A nanobody against a Xanthomonadaceae S24 family peptidase

The surface this nanobody covered, on an S24 family peptidase from Xanthomonadaceae, was made of two short stretches of strand and the loops around them. All structures and changes in binding described here were predicted, and none was measured.

Target sequence: MFVAGGPKRVAAVATASAYVRVQQLDAEAGMGEAVENPDYPEVIRAIDFEPSYIRSIVGFVPAPGRLRLITGNGDSMQPVIQPGDSVVVDTAITAFDGDGIYLINMGNGQQIKRLVDRGVIHVASENKSYGDPFPIPDGTVIGGKVYLRNRIERFN

Starting nanobody: QVQLVESGGGLVQAGGSLRLSCAASGRTVSIRADGWFRQAPGKEREIVGAIDGFLGSTYYADSVRGRVTISRDYAQNTVYLQMNSLKPEDTAVYYCAAGVGFDPDGFGRESGYDYWGQGTQVTVSS

Modelled complex:
């Protein structure tokens, strides 16, 4: 909701119902190759959510631009997140705030990983071929927390 | 708390190169922005460049563009400023700075940074 620049004699009318628009996080945050990969094209650029639904998921209606979409193109979170899935990320969560799925960068690019508190934070992959959970490196940057996965599956 | 310690400053001749290091310690997970600033005698502190540790994007001030590179070594929790083709006007105290959280308006400004080092002197002789 915003107030369009109304003249002093005409008050701007607040928008009665505004959707929460979640747009792709462009450039490097989208795992690098999403738009150029013909197997996993970026087919969703934005999703408009009902505000009450978003409130039920994150506990409040976030400011515009806070929630972003990321298209996954790796396999470390299989089967929970498949390549081509679109995930909704709260980019204002930049520190560990409980077990869950996060965007992180440990120095090898942006990754989606599970973080789990075991006395110290551990990084885990859902795909077991990536090995056992390990302590989060001190230089790790948390870029947000993942709340939703959207997957488009074609019938026929 | 986060502590930042700069090193690598010193005297160098014009046209030379120097690499500054900024080692971070303490509660360093989620330091997202790393910046280098400098302050010449009698001048206000100014941005040299910055790096977003999550996205990897960089910013450089026009006065140093093409001559400096910022990089982050995540394993050593250290940020580097490589300076080449140094000029006498690059003489200053150089400060590293670190910010938690993302502030795109503050990325190239002091307001985007929560922690600061004590500075290291760089002197470029003609």
């Amino acid at each position: 909701m915003f107030v369009a620049g109304g003249p002093k004699r005409v008050a701007a009318v607040a928008t009665a119902s505004a959707y929460v628009r979640v747009q792709q996080l462009d450039a490097e945050a989208g795992m690098g190759e999403a738009v150029e990969n013909p197997d996993y094209p970026e087919v969703i650029r934005a999703i408009d959510f009902e505000p009450s639904y978003i409130r039920s998921i994150v506990g409040f209606v976030p400011a515009p631009g806070r929630l972003r979409l990321i298209t996954g193109n790796g396999d470390s979170m299989q089967p929970v997140i498949q390549p081509g899935d679109s995930v909704v990320v709260d980019t204002a969560i930049t520190a560990f705030d409980g077990d869950g799925i996060y965007l992180i960068n440990m120095g090898n690019g942006q990754q989606i990983k599970r973080l789990v508190d075991r006395g110290v934070i551990h990084v885990a992959s859902e795909n077991k071929s990536y090995g056992d959970p390990f302590p989060i490196p001190d230089g790790t940057v948390i870029g947000g927390k993942v709340y939703l996965r959207n997957r488009i599956e074609r019938f026929n | 708390q986060v502590q930042l310690v700069e090193s690598g400053g010193g005297l160098v001749q014009a046209g030379g190169s120097l690499r500054l290091s900024c080692a971070a310690s303490g509660r360093t997970v989620s330091i997202r922005a790393d910046g280098w600033f400098r302050q010449a005698p009698g001048k206000e502190r100014e941005i040299v460049g910055a790096i977003d540790g999550f996205l990897g994007s960089t910013y450089y001030a026009d006065s140093v563009r093409g001559r400096v590179t910022i990089s982050r070594d995540y394993a050593q929790n250290t940020v580097y400023l490589q300076m080449n083709s140094l000029k006498p006007e690059d003489t200053a105290v150089y400060y590293c700075a670190a910010g938690v959280g993302f502030d795109p308006d503050g990325f190239g400004r002091e307001s985007g940074y929560d922690y600061w080092g004590q500075g290291t002197q760089v002197t470029v002789s003609s």

Numbering runs sequentially along each chain, without an antibody scheme. The target's strands were Leu103 to Asn105 and Val141 to Gly143. The binder's CDR1 lay along target Asp138 to Ile142, CDR2 reached both strands, and framework Arg72 and Tyr74 met the neighbouring loops. Each candidate carried one mutation and was compared with the working design, the best up to that point.

Candidate 1. Binder Gly53 to Ala added a methyl group in CDR2, where the glycine had only grazed target Asn105 and Val141. My read of the prediction was a large loss in affinity. The alanine variant could not be placed reliably on the target. The loop may need a backbone shape that glycine adopts most easily.

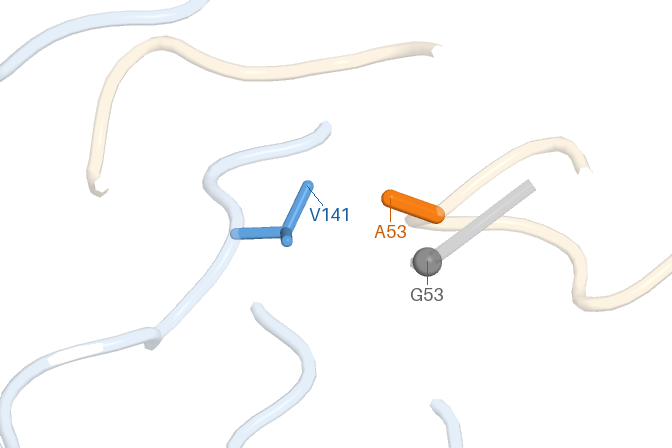
Gly53 to Ala near target Val141, with the old residue gray, the new one orange and target residues blue. These views use one predicted model apiece and draw its polar contacts as dashes; some don't hold up in repeat predictions, and the text doesn't count them.

Candidate 2. Binder Phe54 to Glu replaced a CDR2 ring that lay against target Leu103, Ile104, Asn105, Gln110, Val141 and Gly143, while its backbone hydrogen-bonded to Asn105 and Gln110. The change badly hurt predicted binding. No dependable complex emerged, probably because a carboxylate is costly to bury on a largely nonpolar patch.

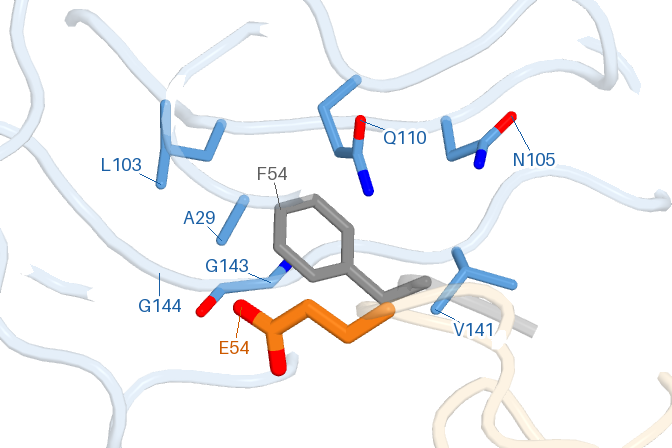
Phe54 to Glu, overlaid on the earlier pose, with target Leu103, Asn105, Gln110, Val141 and Gly143.

Candidate 3. Binder Arg32 to Glu reversed the charge of a CDR1 residue resting against target Val141. I'd call it a heavy loser for predicted binding. The variant's position on the target was uncertain. Arginine's long aliphatic stem may cover the valine in a way that the shorter, acidic glutamate cannot.

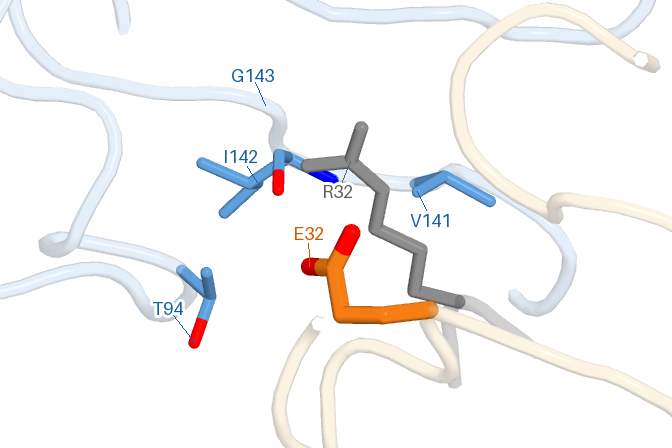
Arg32 to Glu, overlaid on the earlier pose, with target Thr94, Val141, Ile142 and Gly143.

Candidate 4. Binder Leu55 to Ile moved the branch point of a CDR2 side chain that just brushed target Gln110. Under this mutation, the computed affinity moved downward. Isoleucine brushed Gln110 in the same way, so the contacts did not explain the loss.

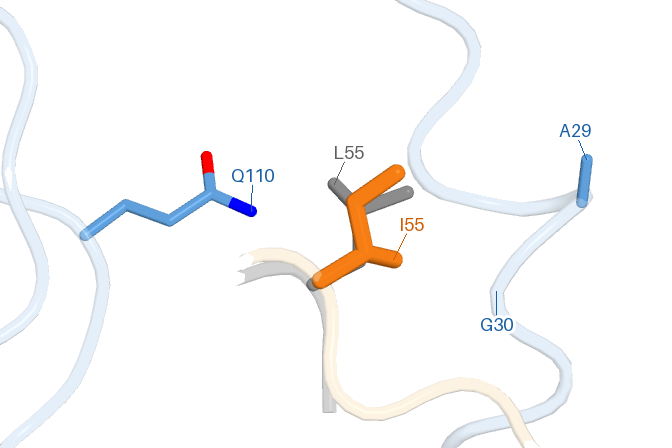
Leu55 to Ile beside target Ala29, Gly30 and Gln110.

Candidate 5. Binder Phe54 to Leu put a smaller, aliphatic side chain in place of the ring that spanned both target strands and reached Gln110. The prediction placed it above the working design, and it was carried forward. Leucine kept target Leu103, Ile104, Val141, Gly143 and the backbone bond to Asn105, but gave up Gln110 and the packing against Asn105. Binder Leu55 gained target Leu25, while binder Val29 left target Ile136. I inferred that leucine fitted the patch better and let its neighbour settle.

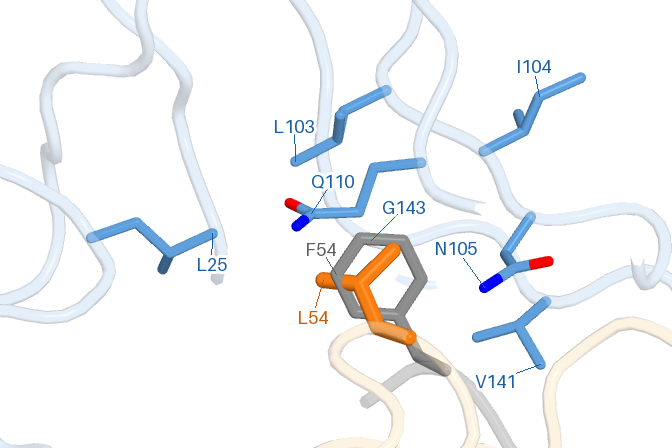
Phe54 to Leu among target Leu25, Leu103, Ile104, Asn105, Val141 and Gly143.

Candidate 6. Binder Ser30 to Leu enlarged a CDR1 residue that, in the Leu54 design, made only glancing contact with target Thr94 and Thr140. I read the prediction as a loss in affinity. Leucine found no consistent partner, and binder Arg32 came off target Val141. The extra bulk probably disturbed how CDR1 lay against the target.

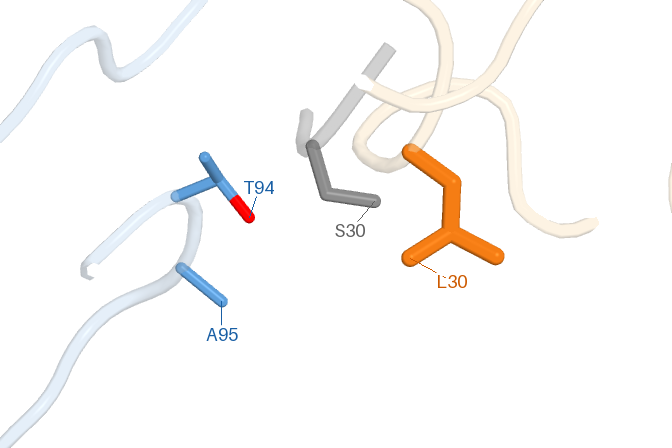
Ser30 to Leu near target Thr94 and Ala95.

Candidate 7. Binder Gly53 to Lys put a long, charged side chain on a residue whose backbone now hydrogen-bonded to target Asn105. The change severely hurt modelled binding. Lysine kept that bond and reached target Val141, but the nanobody sat differently. As with alanine, a side chain here seemed to be hard to accommodate.

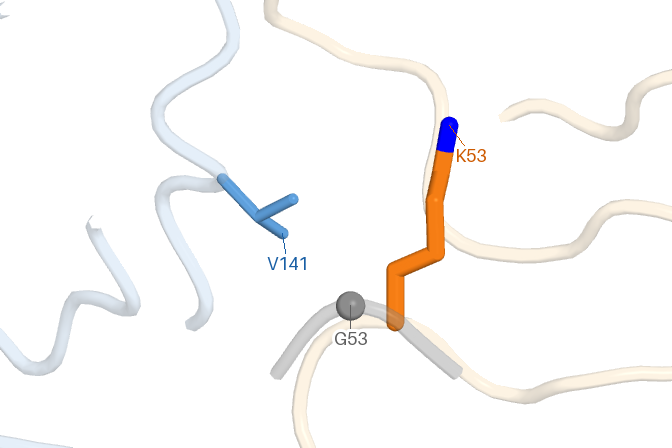
Gly53 to Lys beside target Val141.

Candidate 8. Binder Pro104 to Lys altered a CDR3 residue that had been in marginal contact with target Glu28. I'd call it a winner for predicted binding, and it joined Leu54 in the working design. The nanobody repositioned, and the lysine formed a salt bridge with target Asp26. A positive charge plausibly suited this acidic loop, though removing proline's backbone constraint may also have helped.

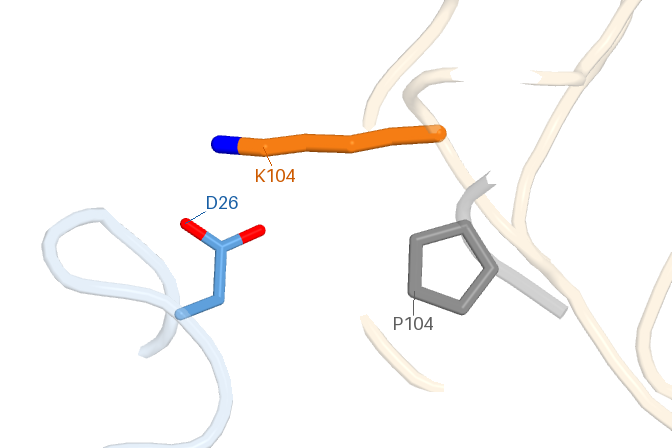
Pro104 to Lys with target Asp26, the old binder overlaid on the new pose.

Candidate 9. Binder Val100 to Thr swapped a methyl for a hydroxyl in CDR3, where the valine had skimmed target Thr94. With this mutation, the expected affinity fell. Threonine held no lasting contact and the binder moved. Its Tyr74 gained a hydrogen bond to target Asn105, but its Leu54 lost target Val141 and the Lys104 salt bridge opened. Valine may have been supporting the loop's shape.

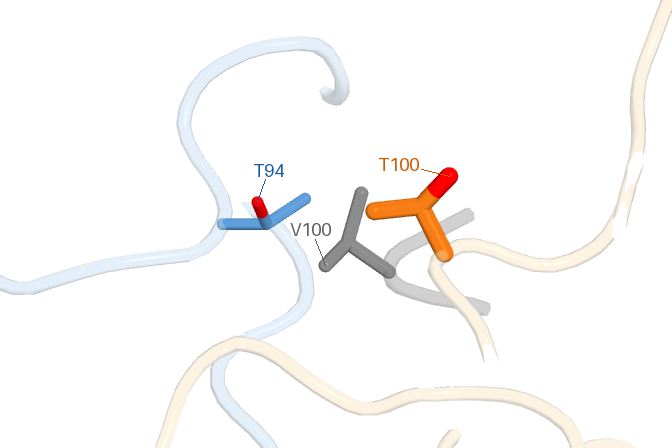
Val100 to Thr near target Thr94.

Candidate 10. Binder Leu54 to Glu introduced an acid where leucine covered target Leu103, Val141 and Gly143, with its backbone bonded to Asn105. The calculation put it far below the working design. Once again, glutamate here gave no trustworthy arrangement of the two proteins, consistent with a patch that disfavors buried charge.

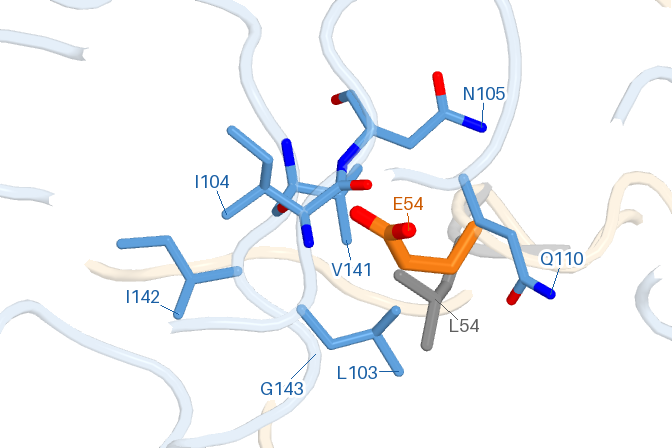
Leu54 to Glu, overlaid on the earlier pose, with target Leu103, Asn105, Val141 and Gly143.

Candidate 11. Binder Ser30 to Leu came up again in the Lys104 background, where the serine lay against target Ile142 and hydrogen-bonded to its backbone. My read this time was a large predicted loss in affinity. Leucine made no stable contact and the nanobody was displaced. Binder Tyr74 gained a hydrogen bond to target Asn105, but binder Arg32 left target Val141 and the salt bridge broke. With serine now tucked against the strand, there was probably even less room for bulk.

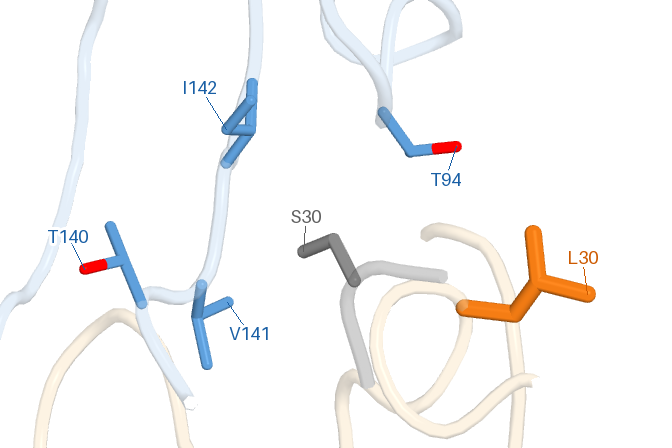
Ser30 to Leu with target Thr94, Thr140, Val141 and Ile142.

Candidate 12. Binder Ser30 to Asp put a carboxylate in place of the serine bonded to target Ile142. The change hurt computed binding. Aspartate lay against target Thr94, and binder Val29 took over the contact with Ile142. Binder Leu54 and Tyr74 both lost target Val141, and the salt bridge went too. Even this modest increase in size, with its charge, seemed to push CDR1 out of register.

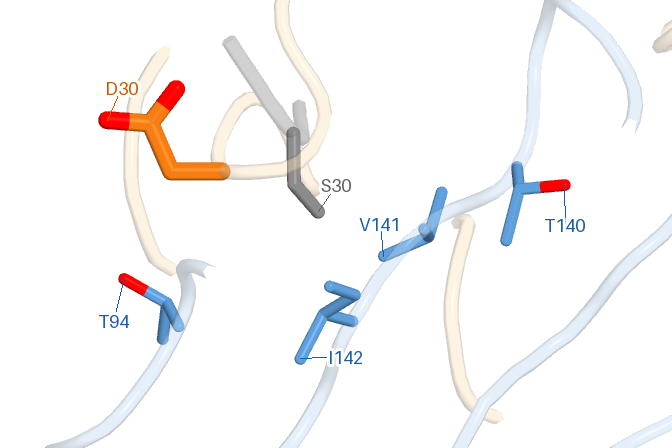
Ser30 to Asp with target Thr94, Thr140, Val141 and Ile142.

Candidate 13. Binder Leu54 to Asn set a neutral amide of similar size where leucine met target Leu103, Val141 and Gly143. I'd call it a loser for predicted binding, by a wide margin. The modelling settled on no convincing complex, which suggested that polarity alone, without charge, was enough to spoil this contact.

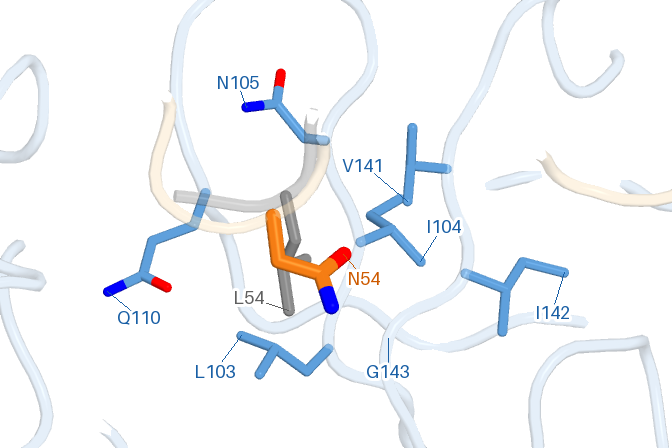
Leu54 to Asn, overlaid on the earlier pose, with target Leu103, Asn105, Val141 and Gly143.

Candidate 14. Binder Tyr59 to Asp replaced a CDR2 ring that had no regular contact with the target. Under this mutation, the modelled affinity dropped steeply. In an altered pose, aspartate touched target Met1 and Phe2 and hydrogen-bonded to their backbone. Binder Thr28 and Val29 engaged target Asp138, while binder Ser30 lost its bond to target Ile142 and binder Tyr74 left target Val141. Contacts with a probably flexible chain end may be worth little, and the tyrosine may have been bracing CDR2.

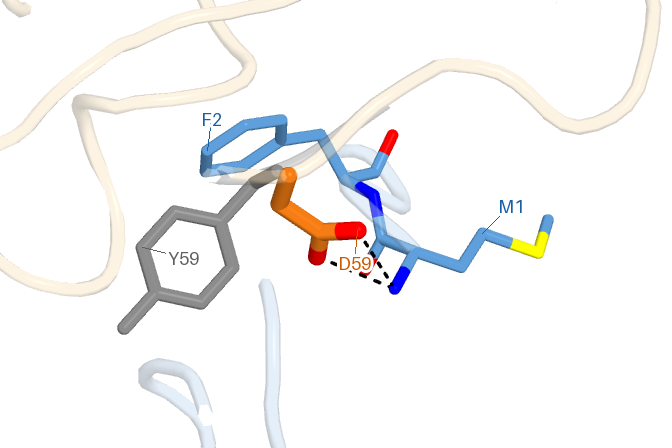
Tyr59 to Asp with target Met1 and Phe2, the old binder overlaid on the new pose.

Candidate 15. Binder Gly53 to Asp added a short acidic side chain at the residue whose backbone bonded to target Asn105. The prediction ranked it far beneath the working design. No credible binding geometry was found. With alanine, lysine and aspartate all faring badly, the likely problem was having any side chain here.

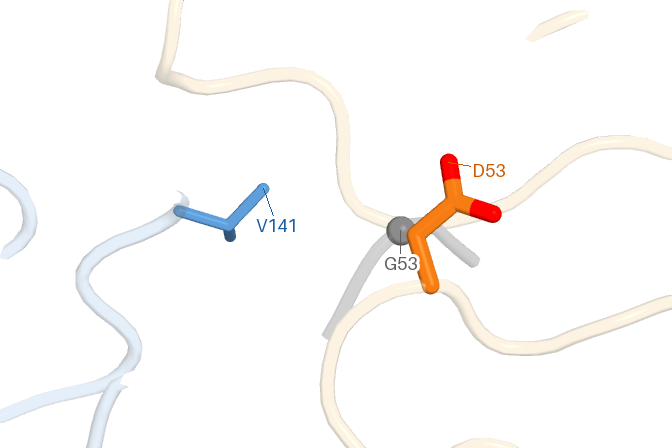
Gly53 to Asp near target Val141.

Candidate 16. Binder Ser30 to Gly removed the side chain that sat against target Ile142. I read the prediction as no real difference, and serine stayed. Glycine made a backbone hydrogen bond with target Thr140, binder Thr28 and Val29 bonded to the backbone of target Asp138, and Val29 regained target Ile136. These gains apparently offset the loss of the salt bridge and of binder Tyr74's contact with target Val141. Smallness seemed to matter more here than the hydroxyl.

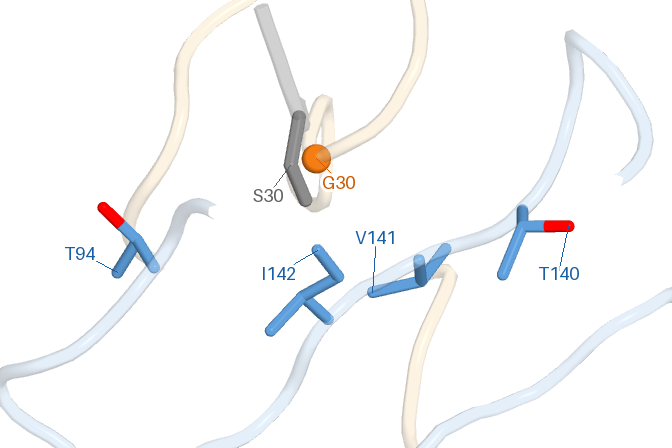
Ser30 to Gly with target Thr94, Thr140, Val141 and Ile142.

Candidate 17. Binder Leu54 to Tyr put a ring, this time with a hydroxyl, on the patch formed by target Leu103, Val141 and Gly143. The change greatly hurt predicted binding. Tyrosine reached target Ile104, Asn105 and Gln110 but missed Val141, and the nanobody shifted. CDR1 picked up contacts around target Asp138, while binder Ser30 and Gly53 lost their hydrogen bonds to the strands. Since phenylalanine had been tolerated, I suspected the hydroxyl's added length and polarity.

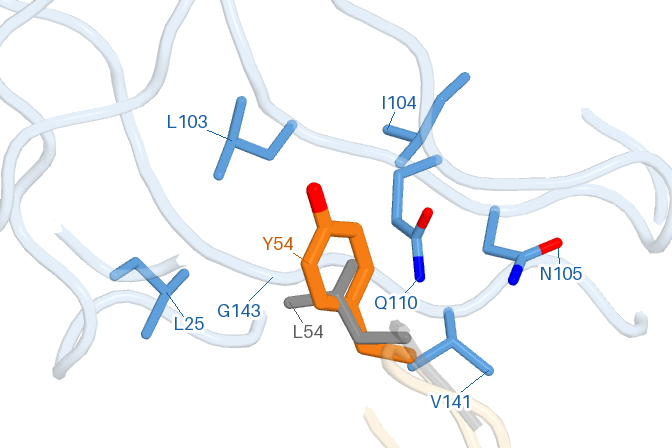
Leu54 to Tyr among target Leu103, Ile104, Asn105, Gln110, Val141 and Gly143.

Candidate 18. Binder Ile31 to Phe enlarged a CDR1 residue that was only just in reach of target Val141. I'd call it neutral for predicted binding, and it was not kept. The ring was equally peripheral, which probably explained the tolerance. Binder Thr28 and Ser30 made backbone bonds with target Gly139 and Thr140, while the serine's bond to target Ile142, binder Leu54's contact with target Val141 and the salt bridge were lost.

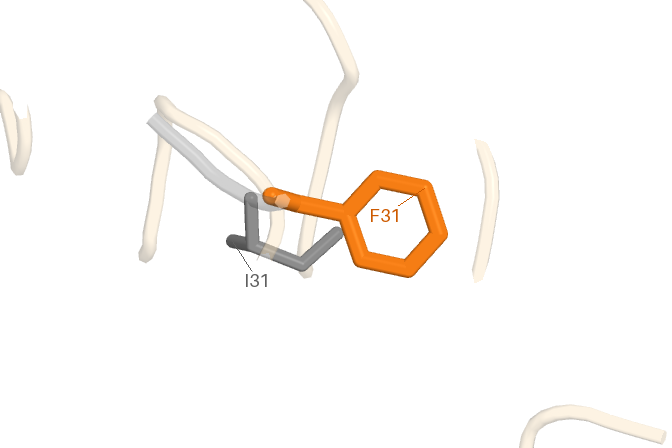
Ile31 to Phe, with no target residue close enough to be drawn.

The best design overall was candidate 8, carrying Phe54 to Leu and Pro104 to Lys. It was predicted to bind far better than the starting nanobody, and its interface was modelled with confidence.

Final nanobody: QVQLVESGGGLVQAGGSLRLSCAASGRTVSIRADGWFRQAPGKEREIVGAIDGLLGSTYYADSVRGRVTISRDYAQNTVYLQMNSLKPEDTAVYYCAAGVGFDKDGFGRESGYDYWGQGTQVTVSS

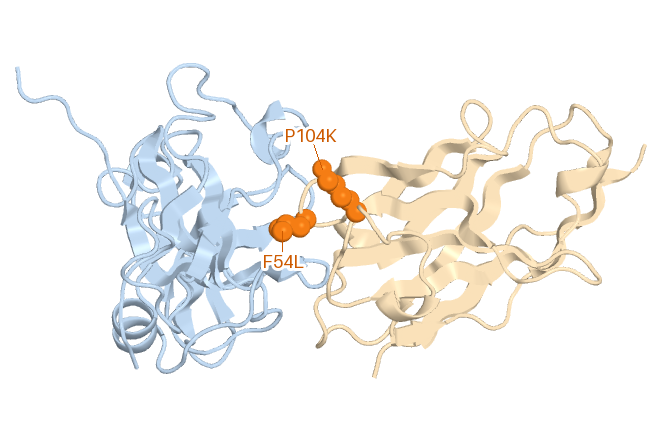
The final complex, with the target pale blue, the binder pale orange and the side chains that differ from the start as orange spheres.

For this target, the predictions favored a compact, nonpolar side chain at binder position 54, covering target Leu103, Val141 and Gly143. Leucine did best and phenylalanine was workable. They favored glycine at 53, with the backbones of both residues bonded to target Asn105. In CDR1 they favored serine or glycine at 30, beside target Thr140 to Ile142, and arginine over glutamate at 32, against target Val141.

Around that core, binder Leu55 met target Leu25, binder Arg27 lay against target Asp138, and framework Arg72 and Tyr74 held the target's Gly139 and Asn105 to Gly107. Of these, only Leu55 was varied. Lysine was favored over proline at binder 104, facing target Asp26, although two neutral candidates did without that salt bridge.

The predictions argued against any side chain at binder 53, polar or charged groups at 54, and leucine or aspartate at 30. They also favored keeping binder Leu55, Tyr59 and Val100, whose replacement was costly even though they made little direct contact when mutated.